The target was the ACT domain of D-3-phosphoglycerate dehydrogenase from Methanocaldococcus jannaschii, an enzyme of serine biosynthesis. Its site was an acidic patch of helices and loops, and the binder was an antibody Fv, numbered sequentially along each chain. All structures were computed, so every effect on binding is a prediction rather than a measurement.

Target sequence: LAIIKHIDRPGTIGRVCITLGDYGINIASMQVGRKEPGGESVMLLNLDHTVPEEVIEKIKEIPNIKDVAVINL

Starting design: VH: QVQLVQSGAEVKKPGSSVKVSCKASGGSFSKYAYSWVRQAPGQGLEWMGGILLIYGSTNYAQKFQGRVTITADESTSTAYMELSSLRSEDTAVYYCARGNGEYSPGGGFGVWGQGTMVTVSS VL: QSVLTQPPSVSGAPGQRVTISCTGGNSNIWRKGFAHWYQQLPGAAPKLLIYGNKKRPSGVPDRFSGSQSGTSASLAITGLQADDEADYYCQSYDYPLRVGFFGGGTQLTVL

Co-folded model of the target and the binder:
């Protein structure tokens, strides 16, 4: 499970998904909740594999990403 | 501190097989990737394959596909590499290496075994 | 057949700076993987120097640095010392295919 806090801007969710795909991590499900358009939002991603630390750091470099937490289930 | 301790040197005849062991000290054995890397005398490093038990995954370099089998035993924290149909060009030092960080087969190799010399006599 | 190309040798005098390149055939290698660097002293197992393109493991001095741009990754060594004389390997891993690769290695001579 990945929990990604971000700013609601066009393309942010897409860039996260492409990054996970480039590192061979399949997304089983995704939920996105936002407080207001253009404001703070949270992605909840159920993943087939946990995210290696180096990939987490890559995701944190994406514009508008505020925080990334990964919980191993 | 994590250590990887490999089995001793072996001398083999062409056509036979060799199985090298790599015992890891420390916890979380199944969460780390373990890879096998060989180095023929005077040559560079060559990745053979790796295993990450928690994902149930084993992958091999195309060059060794069909001849190499990598396994692991969580109860003994030991990884194994078996290479069959040995040829003289398989004479090399065989290293086991642990991934740098949990769940990370591609984050580099942070811990290395001492190496196991396998000599295939013609 | 190496996917990663390194110069066979480099040299430098004590105190100088050297760089070692590691070139993939295209930039996709670096988008779907990271550059890692190893030092191998004579008769020893390899030792991780740089991982994730630019990170240093604990205990590796900051005169070793890494970078990646375009089709190439680079290891820089400043303040050369006699005991830096070793073989240096770059390495990456294709995450979708789950396959690792090493470069051919670079022999560093300290003059």
């Amino acid at each position: 499970l990945a929990i990604i806090k971000h700013i609601d801007r066009p393309g942010t969710i897409g860039r996260v998904c492409i990054t996970l795909g480039d590192y061979g991590i399949n997304i089983a499900s995704m939920q996105v909740g936002r407080k207001e358009p253009g404001g703070e939002s949270v992605m909840l991603l159920n993943l087939d594999h946990t995210v290696p630390e180096e990939v987490i750091e890559k995701i944190k470099e994406i514009p508008n990403i505020k925080d990334v937490a990964v919980i191993n289930l | 501190q994590v250590q990887l301790v490999q089995s001793g040197a072996e001398v083999k005849k062409p056509g036979s097989s060799v199985k090298v062991s790599c015992k890891a000290s420390g916890g979380s054995f199944s969460k780390y990737a373990y890879s096998w890397v060989r180095q023929a005398p005077g040559q560079g490093l060559e990745w053979m394959g790796g295993i990450l038990l928690i994902y149930g995954s084993t992958n091999y370099a195309q060059k060794f596909q069909g001849r190499v089998t990598i396994t692991a035993d969580e109860s003994t924290s030991t990884a194994y590499m078996e290479l069959s149909s040995l040829r003289s060009e398989d004479t090399a030092v065989y290293y086991c290496a642990r991934g740098n960080g949990e769940y990370s087969p591609g984050g580099g190799f942070g811990v290395w075994g001492q190496g196991t010399m396998v000599t295939v006599s013609s | 057949q190496s996917v990663l190309t390194q110069p066979p040798s480099v040299s430098g005098a004590p105190g100088q700076r050297v760089t070692i390149s590691c070139t993939g055939g295209n930039s996709n290698i670096w988008r779907k993987g990271f550059a890692h660097w190893y030092q191998q002293l004579p008769g020893a197992a390899p030792k991780l120097l740089i991982y994730g393109n630019k990170k240093r493991p604990s205990g590796v001095p900051d005169r070793f640095s890494g970078s990646q741009s375009g089709t190439s990754a680079s290891l820089a060594i400043t303040g050369l010392q006699a005991d830096d004389e070793a073989d240096y390997y770059c390495q990456s891993y294709d995450y979708p295919l789950r396959v690792g690769f090493f470069g051919g290695g670079t022999q560093l001579t300290v003059l």

The target's helices presented Gly21, Asp22, Tyr23, Glu53, Glu54, Glu57 and Lys58. Its loops contributed Gly24, His49, Thr50, Val51, Pro52 and Asn72.

The first candidate carried light-chain Phe34→Lys, and the target was predicted to find it a looser partner. The phenylalanine in CDR-L1 had rested against target Tyr23, Glu54 and Lys58; with lysine, no reliable pose emerged. Losing a nonpolar surface and placing a positive charge near target Lys58 may both have hurt.

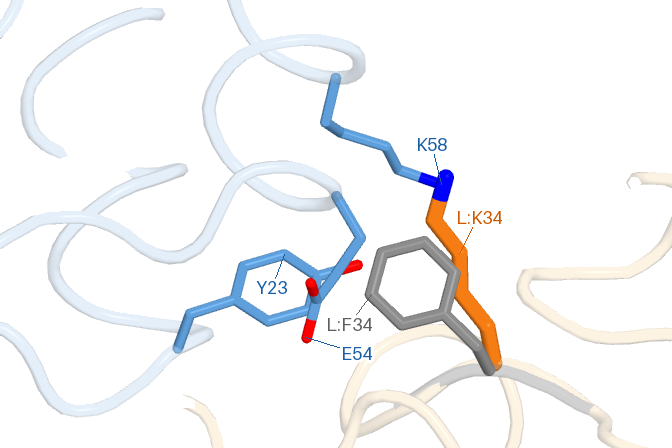
Light-chain Phe34→Lys is overlaid on the earlier pose near target Tyr23, Glu54 and Lys58, with the old side chain gray, the new orange and target residues blue. These views use one predicted model apiece and draw its polar contacts as dashes; only those that persist from model to model count as bonds in the text.

With heavy-chain Tyr55→Glu and light-chain Pro96→His, the best design so far was predicted to be outperformed. Glutamate in CDR-H2 kept tyrosine's contact with target His49 and its hydrogen bond to the Thr50 backbone, adding packing and another hydrogen bond at Thr50. Histidine in CDR-L3 only brushed target Gly21, Asp22 and Gly24, where proline had packed against Asp22. Elsewhere, heavy-chain Ile54 reached target Thr50 and the heavy-chain Glu102 backbone bonded to target Glu53, while light-chain Arg31 lost some contacts. Both edits were kept, their separate contributions unresolved.

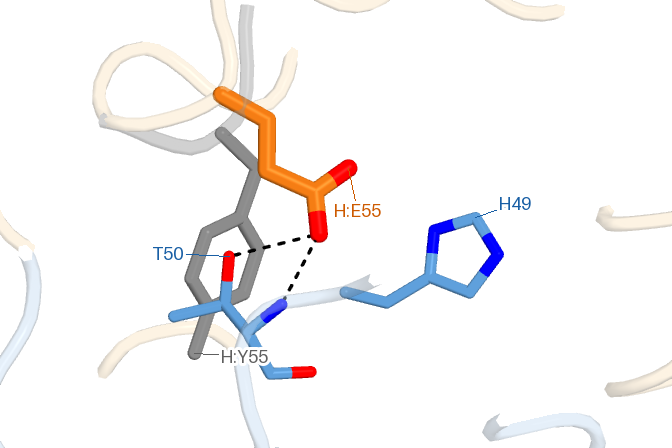
Heavy-chain Tyr55→Glu is shown near target His49 and Thr50, with the old binder overlaid on the new pose.

Heavy-chain Tyr103→Leu and Ser104→His, both in CDR-H3, were together expected to lower affinity. Leucine lost tyrosine's packing on target Thr50, and histidine traded serine's hydrogen bond to target Glu54 for contact with Pro52. The bonds from heavy-chain Glu102 to target Glu53 also vanished, suggesting a disturbed loop, though neither edit could be blamed alone.

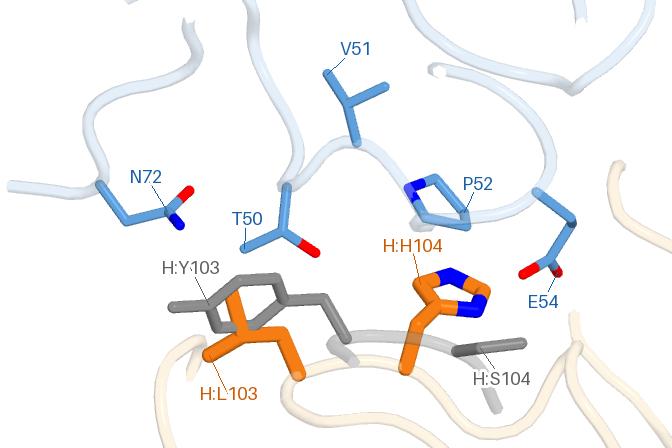
Heavy-chain Tyr103→Leu and Ser104→His are shown with target Thr50, Val51, Pro52, Glu54 and Asn72.

Given light-chain His96→Tyr, the binder was predicted to become a much looser partner. Histidine had lain lightly against target Gly21, Asp22 and Gly24, whereas tyrosine yielded no dependable pose. The larger ring may not have fitted so near the target's backbone.

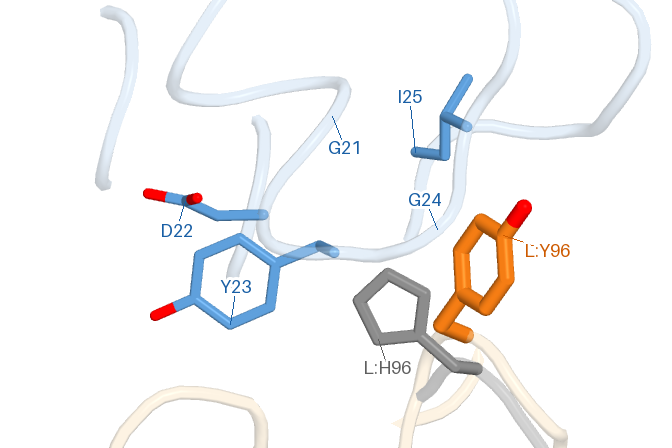
Light-chain His96→Tyr is overlaid on the earlier pose beside target Gly21 through Ile25.

Against the reversion light-chain His96→Pro, the best design so far was expected to remain the better binder. Proline grazed target Asp22 and Gly24 much as histidine had, so the contacts explained little. The comparison did isolate a benefit from histidine, which, unlike proline, could donate hydrogen bonds.

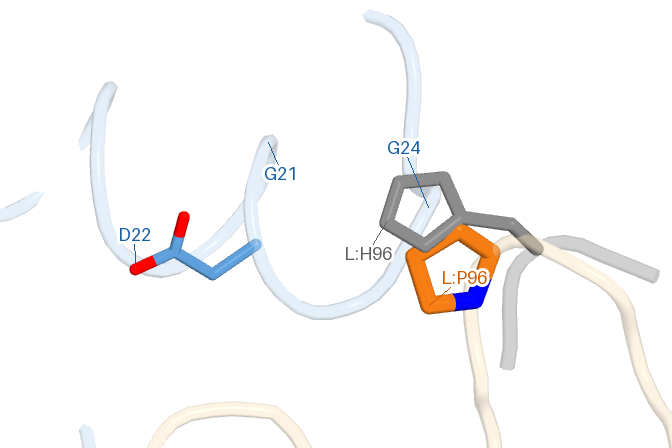
Light-chain His96→Pro is shown with target Gly21, Asp22 and Gly24.

Heavy-chain Tyr103→Asn was expected to raise affinity. Asparagine still packed against target Thr50, and heavy-chain Ser104 gained a hydrogen bond to the target's Glu53 backbone, although heavy-chain Glu55 lost one to Thr50. The smaller, polar residue perhaps let CDR-H3 settle more comfortably. This edit was carried forward.

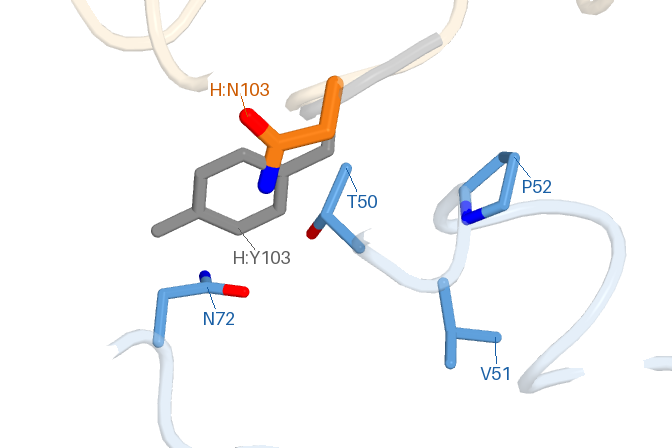
Heavy-chain Tyr103→Asn is shown with target Thr50, Val51, Pro52 and Asn72.

With heavy-chain Gly101→Arg built in, the target was predicted to find a tighter partner. Glycine had scarcely reached target Glu53; arginine lay against it and formed salt bridges with both Glu53 and Glu57. Its long, positive side chain suited this acidic helix, apparently outweighing the hydrogen bonds lost by heavy-chain Ser104 and Gly107. The arginine joined the best design so far.

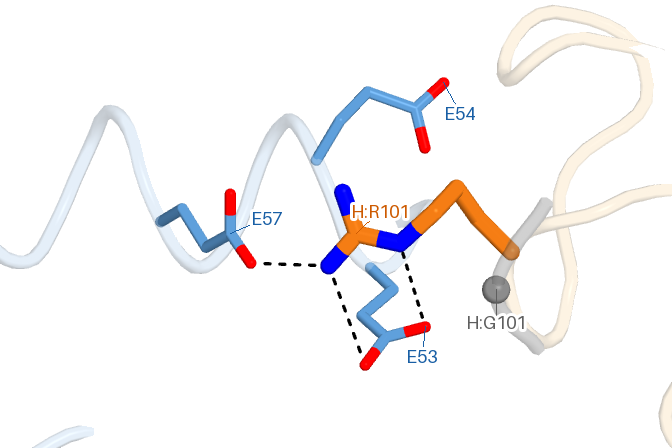
Heavy-chain Gly101→Arg is shown with target Glu53, Glu54 and Glu57.

Set beside heavy-chain Gly106→Tyr, the best design so far was predicted to be by far the better binder. Where glycine had skimmed target Glu54, tyrosine touched Pro52 and hydrogen-bonded to the Tyr23 backbone. However, heavy-chain Glu102, light-chain Tyr95 and light-chain Arg98 each lost a hydrogen bond, to target Glu53, Glu54 and Gly24 respectively. The added bulk probably bought its contacts by displacing established ones.

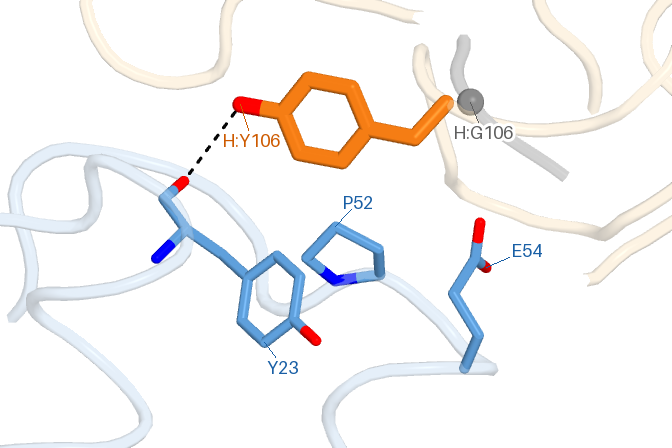
Heavy-chain Gly106→Tyr is shown with target Tyr23, Pro52 and Glu54.

Heavy-chain Ile54→Gln was expected to leave affinity about intact. Isoleucine in CDR-H2 had packed against target Thr50 and Asn72, whereas glutamine hydrogen-bonded to Asn72, and heavy-chain Glu55 lost its packing on Thr50. The polar contact seemed to offset the lost packing, and isoleucine stayed.

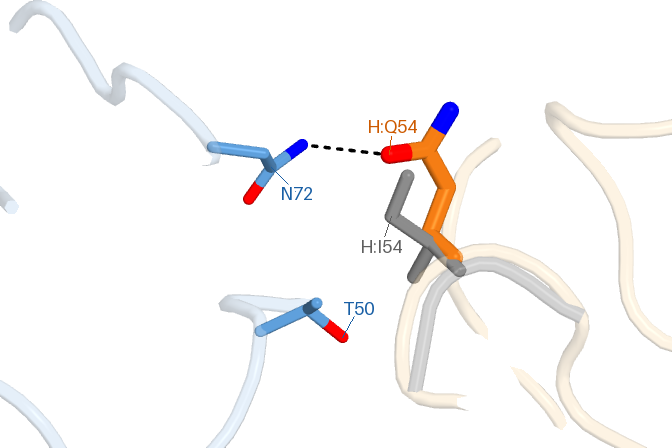
Heavy-chain Ile54→Gln is shown with target Thr50 and Asn72.

Light-chain Phe34→Met gave a partner predicted to be essentially unchanged. Methionine retained the packing on target Tyr23 and Glu54 but not Lys58, while the light-chain Lys32 backbone gained a bond to Tyr23. Taken with the earlier lysine, this suggested a need for nonpolar bulk rather than specifically a ring. Phenylalanine was retained.

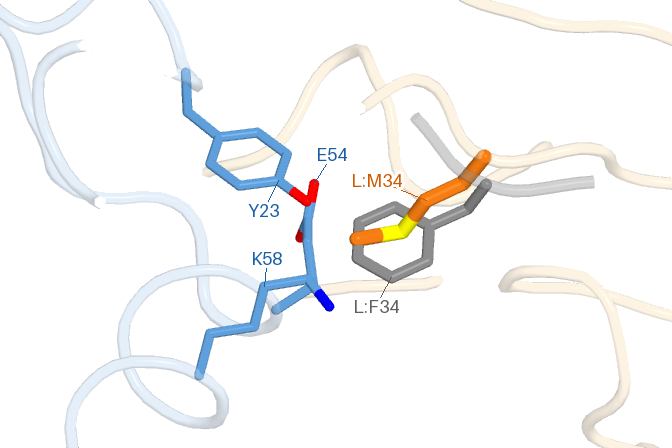
Light-chain Phe34→Met is shown with target Tyr23, Glu54 and Lys58.

If heavy-chain Asn103→Gln and light-chain Tyr95→Arg went ahead, the best design so far was expected to remain much the stronger binder. Asparagine had by then only slight contact with the target's Thr50 region, while tyrosine in CDR-L3 packed on target Tyr23 and hydrogen-bonded to Glu54. The candidate had no trustworthy pose. Losing tyrosine's contacts was a plausible cause, but the edits were not separated.

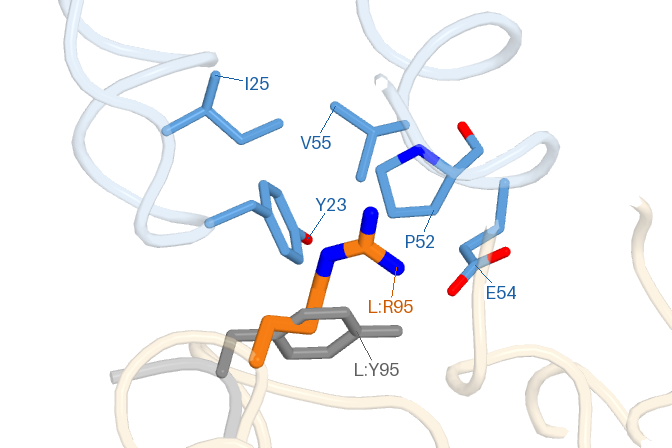
Light-chain Tyr95→Arg is overlaid on the earlier pose near target Tyr23, Pro52 and Glu54.

Heavy-chain Glu55→Lys with Gly107→Asn was expected to lower affinity sharply. Glutamate had packed against and hydrogen-bonded to target His49 and Thr50; lysine, unable to accept hydrogen bonds with its charged tip, merely grazed His49. Asparagine pressed on target Glu54, which glycine had hardly touched. Heavy-chain Ile54 also lost its packing, and heavy-chain Arg101 its salt bridge to target Glu57. Either edit could have contributed.

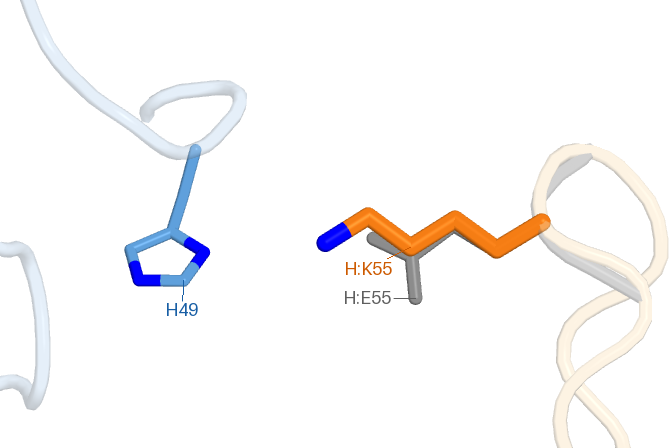
Heavy-chain Glu55→Lys is shown near target His49, with the old binder overlaid on the new pose.

With heavy-chain Ser104→Lys and light-chain Lys32→Met, the target was predicted to find a far looser partner. Serine had touched target Pro52 and hydrogen-bonded to Glu54, and the CDR-L1 lysine had formed a salt bridge with target Asp22. No convincing pose remained. Crowding in CDR-H3, the missing salt bridge, or both might have been responsible.

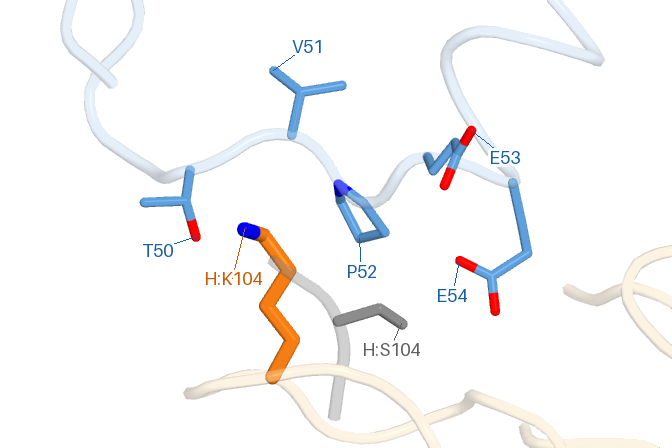
Heavy-chain Ser104→Lys is shown with target Thr50 through Glu54.

Against light-chain Tyr95→Ile, the best design so far was predicted to bind far better. This time the position was changed alone, and again the pose was uncertain. Isoleucine offered neither a ring to lay against target Tyr23 nor a hydroxyl for Glu54, suggesting that hydrophobicity alone was insufficient.

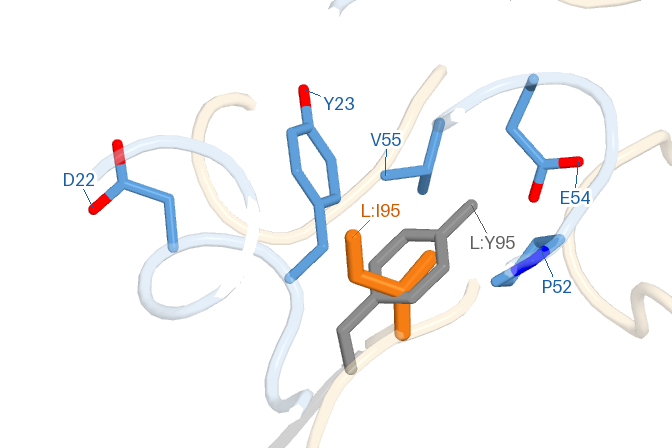
Light-chain Tyr95→Ile is overlaid on the earlier pose near target Tyr23, Pro52 and Glu54.

Light-chain Lys32→Tyr was expected to leave affinity roughly where it stood. Tyrosine gave up the salt bridge to target Asp22 but still packed there, and its backbone hydrogen-bonded to target Tyr23. The charge therefore appeared replaceable, though lysine stayed.

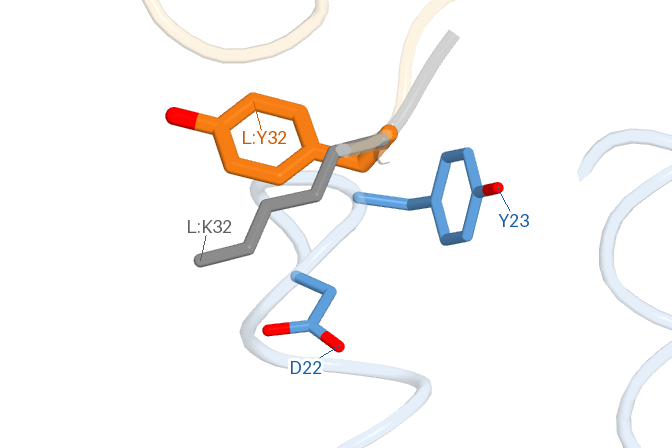
Light-chain Lys32→Tyr is shown with target Asp22 and Tyr23.

After heavy-chain Ile54→Val, the target was predicted to find a practically unchanged partner. Valine, one carbon smaller, packed against target Thr50 and Asn72 just as isoleucine had. The extra carbon evidently mattered little, and the edit was not adopted.

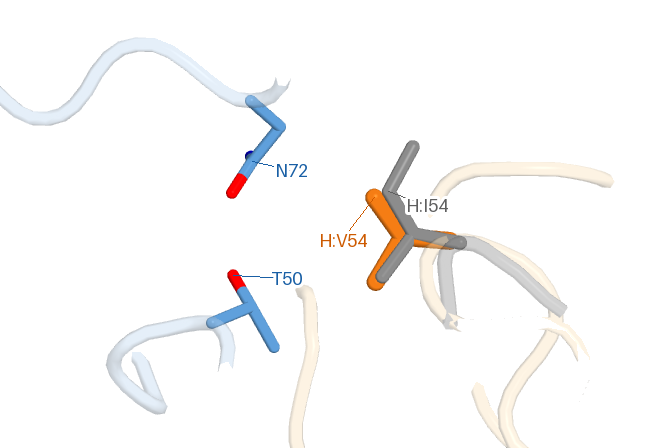
Heavy-chain Ile54→Val is shown with target Thr50 and Asn72.

If heavy-chain Arg101→Ser went ahead, the best design so far was expected to stay the better binder. Serine only skimmed target Glu53 and Glu54, forfeiting the salt bridges to Glu53 and Glu57. Like the original glycine, it apparently lacked the necessary reach and charge.

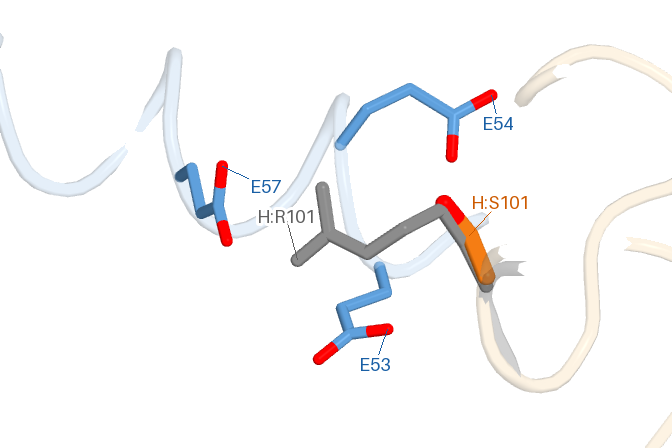
Heavy-chain Arg101→Ser is shown with target Glu53, Glu54 and Glu57.

The best design overall combined heavy-chain Tyr55→Glu, Gly101→Arg and Tyr103→Asn with light-chain Pro96→His. It had a confidently modelled interface and was predicted to bind far better than the start.

Final design: VH: QVQLVQSGAEVKKPGSSVKVSCKASGGSFSKYAYSWVRQAPGQGLEWMGGILLIEGSTNYAQKFQGRVTITADESTSTAYMELSSLRSEDTAVYYCARGNRENSPGGGFGVWGQGTMVTVSS VL: QSVLTQPPSVSGAPGQRVTISCTGGNSNIWRKGFAHWYQQLPGAAPKLLIYGNKKRPSGVPDRFSGSQSGTSASLAITGLQADDEADYYCQSYDYHLRVGFFGGGTQLTVL

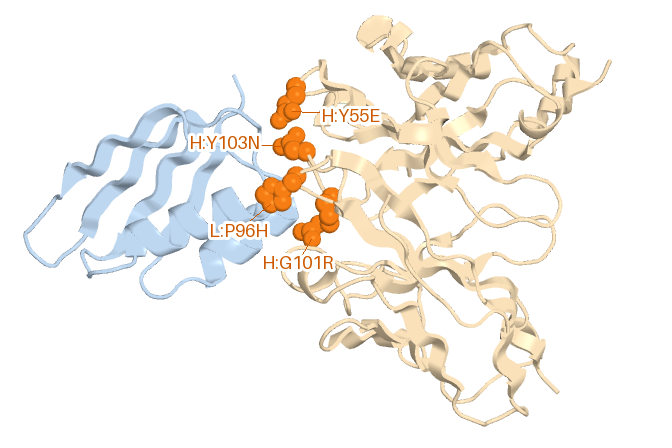
The whole final complex is shown with the target pale blue, the binder pale orange and the changed side chains as orange spheres.

The predictions favored positive charge facing the target's acidic helix: heavy-chain Arg101 paired with target Glu53 and Glu57, and light-chain Lys55 also with Glu57. Around target Tyr23 and Glu54, they favored tyrosine's ring and hydroxyl at light-chain 95 and a nonpolar phenylalanine or methionine at light-chain 34. Histidine was preferred at light-chain 96, where it finally hydrogen-bonded to the target's Asp22 backbone, and asparagine over tyrosine at heavy-chain 103.

Hydrogen bonds completed the modelled interface, from heavy-chain Glu55 to target His49 and Thr50, the heavy-chain Glu102 backbone to target Glu53, heavy-chain Ser104 to target Glu54, and light-chain Arg98 to target Gly24 and His49. Heavy-chain 54 and light-chain 32 tolerated some variety. The predictions argued against tyrosine at heavy-chain 106 or light-chain 96, lysine at light-chain 34, and replacing light-chain Tyr95. Less certainly, because those edits came in pairs, they discouraged enlarging heavy-chain Ser104 or reversing the charge of heavy-chain Glu55.